Researcher: The target is the HPI-like protease inhibitor from Punica granatum.

Target sequence: MASIDNPGKSSWPELVGKNGGVAAATIIRENPNVFVEIIPPSVTMITSDYGFNRVRVFVDDCCVVTRVPTIG

Starting nanobody sequence: EVQLVESGGGLVQPGGSLRLSCAASGRTFSIYNMAWYRQAPGKGRELVAGILSEDFIRYADSVKGRFTISRDNAKNTLYLQMNSLRPEDTAVYYCAAVAPGTLFNPNFLESEYSYWGQGTLVTVSS

Modeller: All structures and outcomes here are computed predictions, untested by experiment.

Researcher: Numbering each chain sequentially, what does serine in place of the binder's Arg27 do?

Modeller: Predicted binding is essentially unchanged, so the starting sequence remains the working design. This CDR1 arginine only grazes the target's Cys63, and serine makes no lasting contact. Nearby, the binder's Ile31 leaves target Gly20 and Ile38, while its Tyr32 settles against that isoleucine.

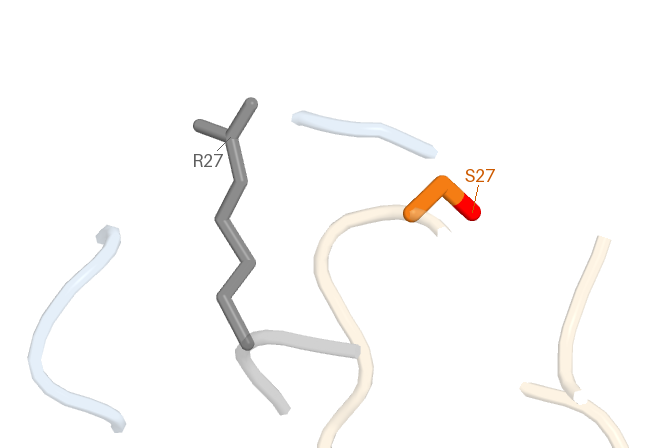
Serine (orange) in place of Arg27 (gray), with no target residue, otherwise blue, near enough to draw. These views use one predicted model apiece and draw its polar contacts as dashes; the discussion ignores those that don't recur across predictions.

Researcher: What about histidine in place of Ile31, tryptophan in place of Gly101 and isoleucine in place of Phe104?

Modeller: Together they are predicted to weaken binding. Ile31 in CDR1 rests on target Gly20, Gly21, Ile38 and Cys63. In CDR3, Gly101 and Phe104 form backbone hydrogen bonds with target Ile38 and Val36, respectively. Bulky tryptophan might disturb that pairing, but the variant cannot be placed reliably.

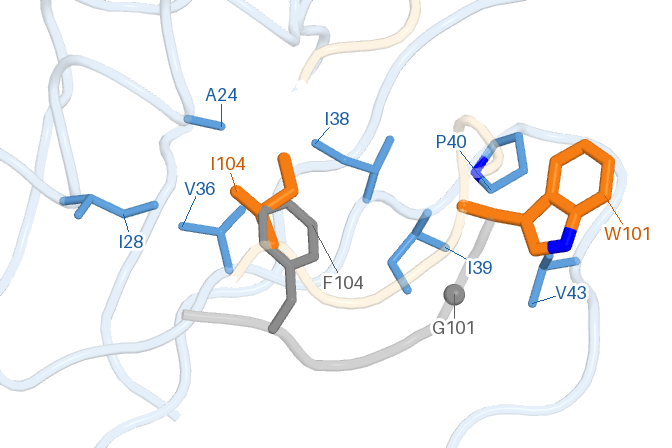
Isoleucine in place of Phe104 and tryptophan in place of Gly101, near target Val36 and Ile38.

Researcher: And asparagine in place of both Ile31 and Pro100, with arginine in place of Phe104?

Modeller: Binding is predicted to weaken. Pro100 in CDR3 normally lies against target Pro40, and all three replacements put polar groups where nonpolar ones were packed. That may be the cost, though the new geometry is uncertain.

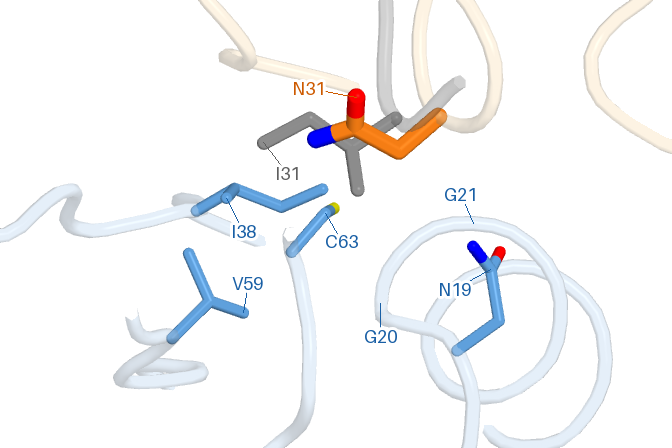
Asparagine in place of Ile31, near target Gly20, Gly21, Ile38 and Cys63.

Researcher: What does methionine in place of Phe104 do alone?

Modeller: It is predicted to weaken binding. The phenylalanine ring sits on target Val36 and Ile38. Methionine is also hydrophobic but yields no dependable bound structure, suggesting that this patch prefers a flat, rigid ring to a flexible chain.

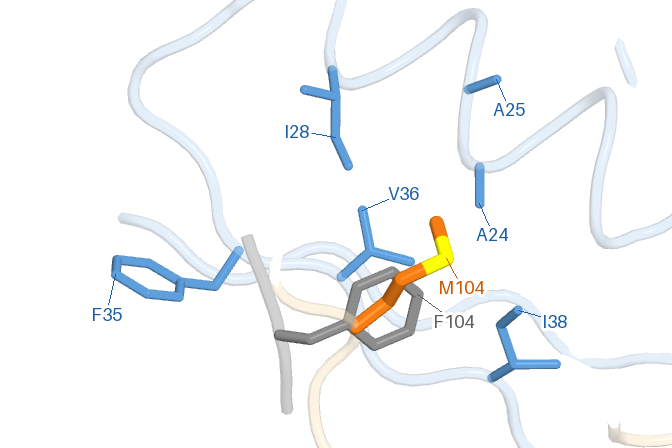
Methionine in place of Phe104, overlaid on the earlier pose beside target Val36 and Ile38.

Researcher: Suppose that methionine comes with asparagine in place of Leu103 and phenylalanine in place of Asn105?

Modeller: Predicted binding weakens again. Leu103 lies across target Phe35, Glu37 and Arg54, while the binder's Asn105 hydrogen-bonds to the target backbone at Pro32 and Val34. A phenylalanine side chain cannot make such bonds, but the new arrangement is unresolved, and the methionine is already unfavorable alone.

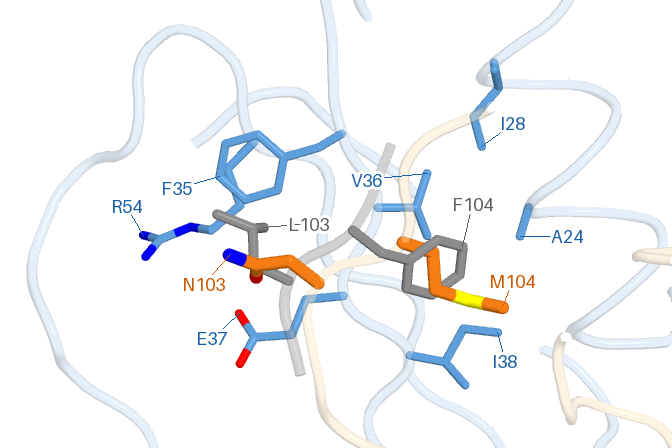
Methionine in place of Phe104 and asparagine in place of Leu103, along target Phe35 to Ile38.

Researcher: How about glycine in place of Ser30, methionine in place of Phe56 and histidine in place of Leu103?

Modeller: This set is predicted to weaken binding. Ser30 hydrogen-bonds to target Asn19, and Phe56 in CDR2 leans on Ala25 and Ile28 of the target helix. Losing the hydroxyl or the ring could matter, but there is no trustworthy structure to tell.

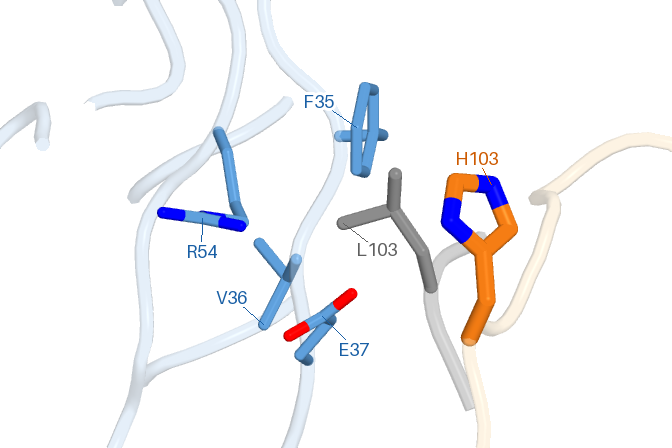
Histidine in place of Leu103, beside target Phe35, Glu37 and Arg54.

Researcher: And threonine in place of Arg27, valine in place of Leu52 and phenylalanine in place of Leu103?

Modeller: The prediction is weaker binding, so the working design is still the original. Leu52 in CDR2 meets target Ala24 and Ala25, which the shorter valine might not reach. That is conjecture, since the variant's placement is unclear.

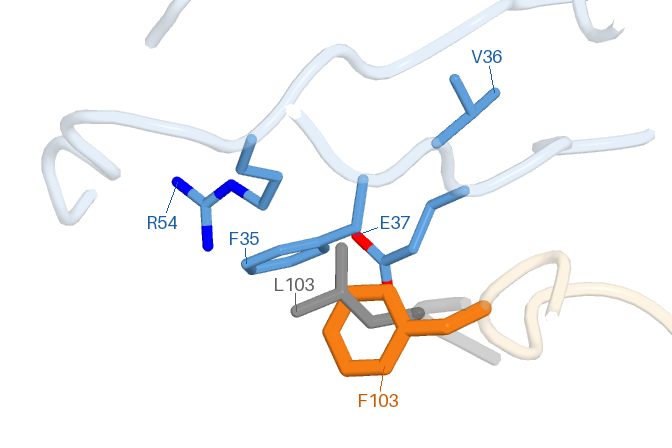
Phenylalanine in place of Leu103, beside target Phe35, Glu37 and Arg54.

Researcher: What about glutamate in place of Leu103, arginine in place of Pro106 and aspartate in place of Asn107?

Modeller: These CDR3 replacements are predicted to strengthen binding greatly, and all enter the working design. Glu103 keeps leucine's contacts with target Phe35, Glu37 and Arg54. Arg106 rests on target Pro32, whereas proline met target Ile28, and binder position 107 still has no steady partner. The binder's Phe104 gains target Ala24, while its Asn105 loses its hydrogen bonds to the target backbone.

Glutamate may suit the target's positive Arg54, but it also sits close to the negative Glu37. The contacts do not fully explain so large a gain, and no single replacement can take the credit.

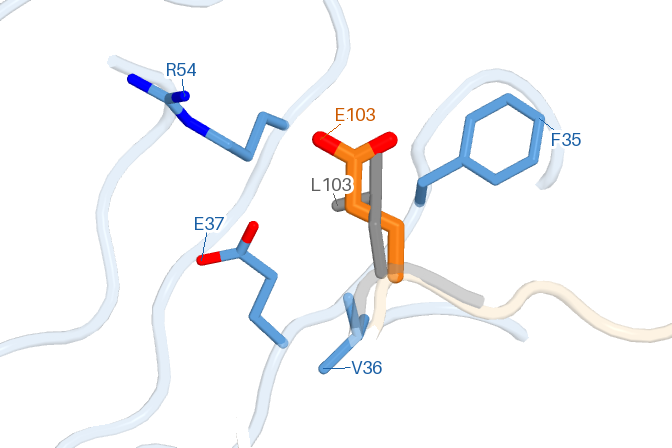
Glutamate in place of Leu103, beside target Phe35, Glu37 and Arg54.

Researcher: What follows from tyrosine in place of Leu52, glutamate in place of Phe56 and lysine in place of Glu103?

Modeller: Binding is predicted to weaken sharply. Leu52 and Phe56 cover the target helix at Ala24, Ala25, Ile28 and Arg29. Extra bulk and charge may fit that largely nonpolar surface poorly, and lysine could repel target Arg54, though no reliable structure supports either idea.

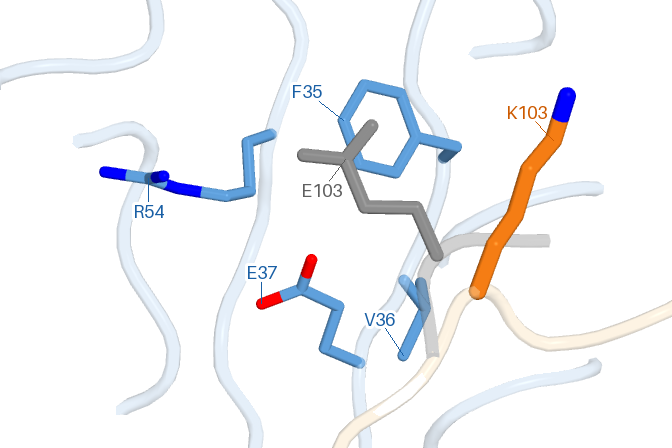
Lysine in place of Glu103, beside target Phe35, Glu37 and Arg54.

Researcher: And serine in place of Asp55?

Modeller: Predicted binding holds about level, so aspartate stays. Serine keeps this CDR2 position's backbone hydrogen bond to target Arg29 and adds another bond to it, while the binder's Ser53 loses touch with target Val22. These changes may offset each other.

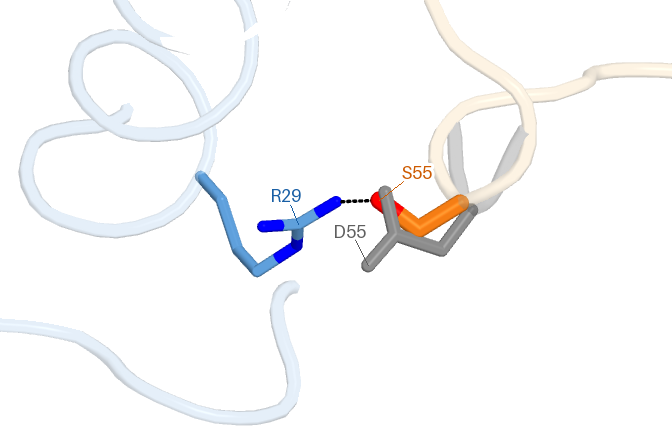
Serine in place of Asp55, beside target Arg29.

Researcher: What does methionine in place of Thr28 do?

Modeller: It is predicted to strengthen binding and joins the working design. Threonine at this CDR1 position touches only the target's Cys63, whereas methionine also reaches Pro40 and Asp61. Its long, flexible side chain probably helps by spanning those target loops.

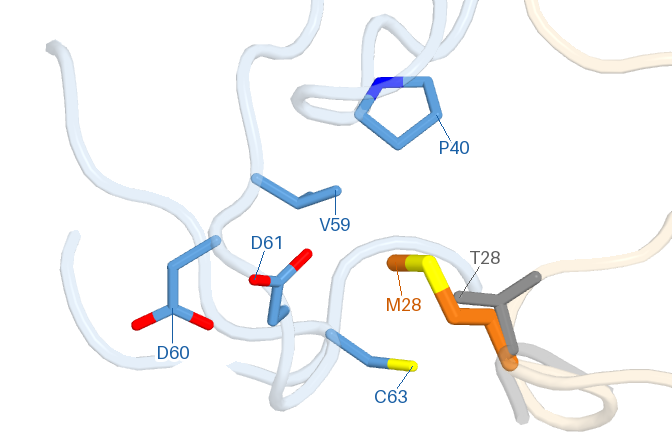
Methionine in place of Thr28, near target Pro40, Asp61 and Cys63.

Researcher: How about arginine in place of Ser30, leucine in place of Ile31 and alanine in place of Gly101?

Modeller: They are predicted to weaken binding substantially. Arginine loses serine's hydrogen bond to target Asn19 and merely brushes Cys62 and Cys63. Leucine keeps target Ile38 and Cys63 but loses Gly20. Alanine preserves the backbone bond to target Ile38 and adds contact with Val43. The CDR1 losses offer a plausible reason, although alanine cannot be cleared.

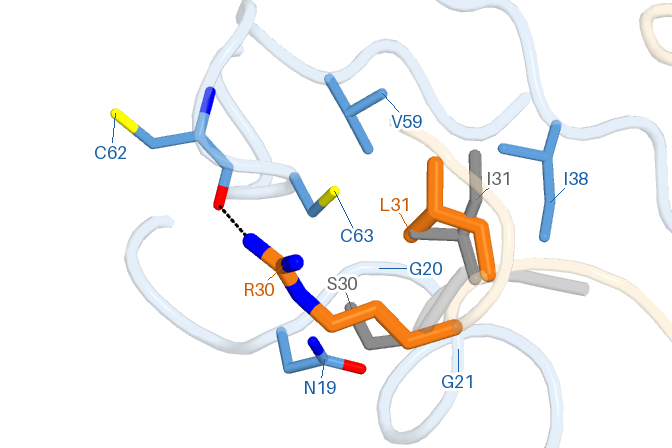
Leucine in place of Ile31 and arginine in place of Ser30, near target Asn19, Gly20, Ile38 and Cys63.

Researcher: And threonine in place of Met28, serine in place of Asp55 and valine in place of Thr102?

Modeller: Weaker binding is predicted. Threonine gives up target Pro40 and Asp61, serine hydrogen-bonds to target Arg29, and valine in CDR3 skims target Val36 and Glu37 much as its predecessor does. Losing methionine is the likeliest cause, given its benefit alone.

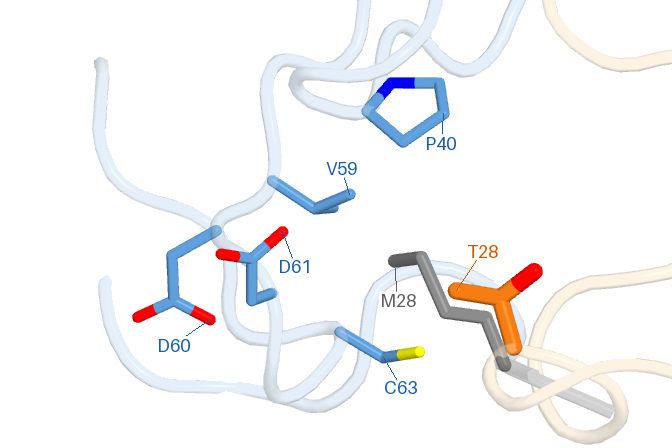
Threonine in place of Met28, near target Pro40, Asp61 and Cys63.

Researcher: What about phenylalanine in place of Arg27?

Modeller: That is predicted to weaken binding greatly. In the working design, Arg27 now forms a salt bridge with target Asp61, while uncharged phenylalanine finds no stable contact. The starting design lacks this bridge, which may explain why serine is tolerated in the first round.

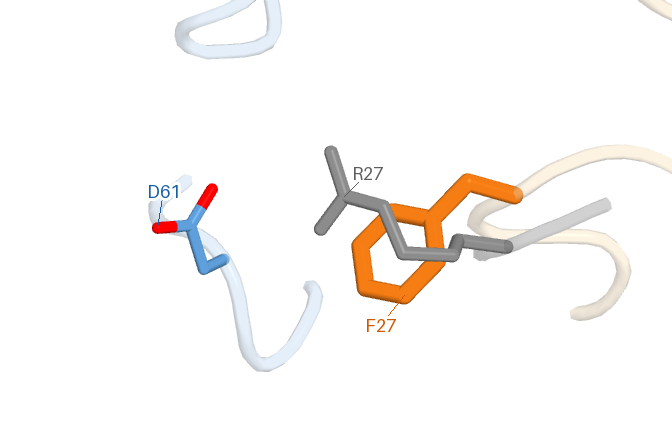
Phenylalanine in place of Arg27, beside target Asp61.

Researcher: What happens with asparagine in place of Thr102, arginine in place of Glu103 and glutamate in place of Arg106?

Modeller: Modelled binding weakens. Asn102 stays peripheral, Arg103 retains target Phe35 but loses Glu37 and Arg54, and the binder's Glu106 only grazes target Ile28 and Pro32. Although binder Phe104 gains target Ile28, the thinner packing on either side may outweigh it, perhaps along with repulsion between the new arginine and target Arg54.

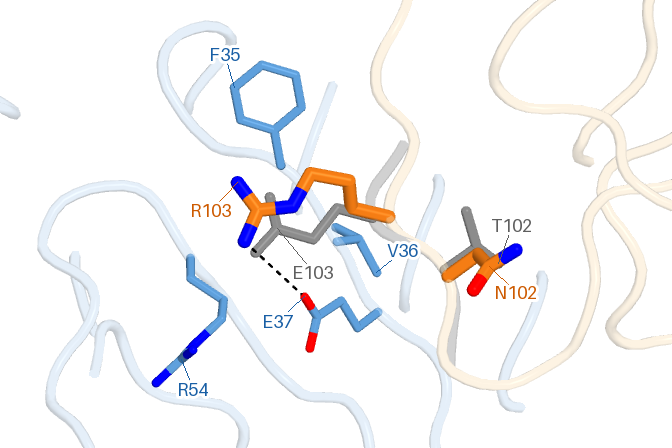
Arginine in place of Glu103 and asparagine in place of Thr102, near target Phe35, Glu37 and Arg54.

Researcher: And threonine in place of Met28, serine in place of Asp55 and lysine in place of Arg58?

Modeller: This round is predicted to weaken binding, and the working design stands. Threonine again loses target Pro40 and Asp61, serine makes a backbone hydrogen bond to target Arg29, and neither residue at CDR2 position 58 engages the target steadily. The missing methionine is again the probable reason.

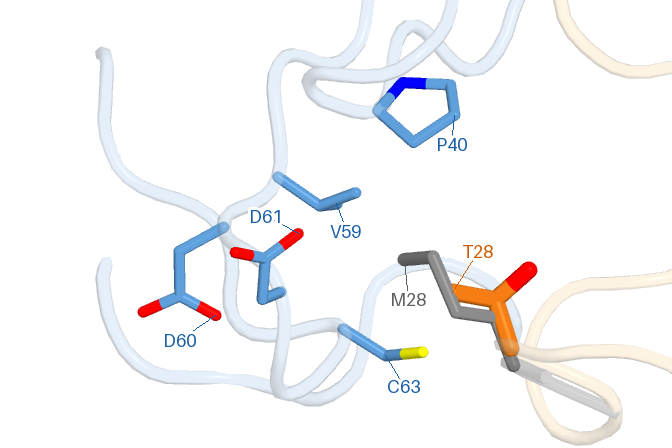
Threonine in place of Met28, beside target Pro40, Asp61 and Cys63.

Researcher: Which design is best overall?

Modeller: The one carrying Met28, Glu103, Arg106 and Asp107. It is predicted to bind far more strongly than the start, with moderate confidence in its interface.

Final sequence: EVQLVESGGGLVQPGGSLRLSCAASGRMFSIYNMAWYRQAPGKGRELVAGILSEDFIRYADSVKGRFTISRDNAKNTLYLQMNSLRPEDTAVYYCAAVAPGTEFNRDFLESEYSYWGQGTLVTVSS

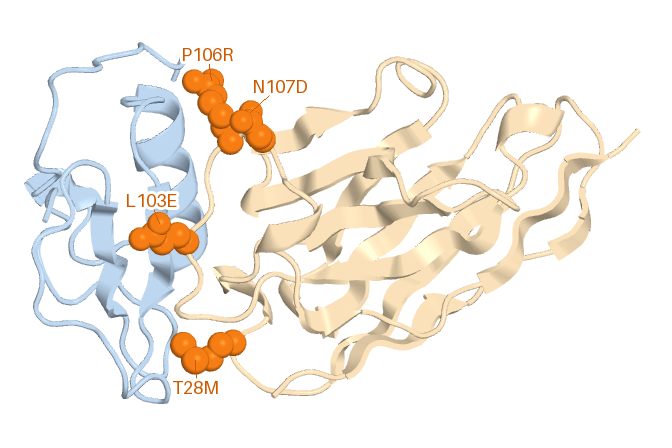
The final complex, with the target pale blue, the binder pale orange and side chains that differ from the start as orange spheres.

Researcher: What does this target want from a binder?

Modeller: The predictions favor a CDR3 paired with the target strand at Val36 and Ile38, through a small Gly101 and an aromatic Phe104, flanked by packing from the binder's Pro100 and Asn105. Its Glu103, Arg106 and Asp107 are favored as a group.

In CDR1, they favor a long, hydrophobic Met28 across the target loops and a positive Arg27 opposite target Asp61. A small, polar Ser30, a branched Ile31, and hydrophobic Leu52 and Phe56 against the target helix also look worth keeping, though that evidence comes from combined replacements.

They argue against removing the binder's Phe104 ring, returning Met28 to threonine or breaking the Arg27 salt bridge, and more tentatively against positive charge at position 103. An extra hydrogen bond, as with serine at binder position 55, need not improve predicted binding.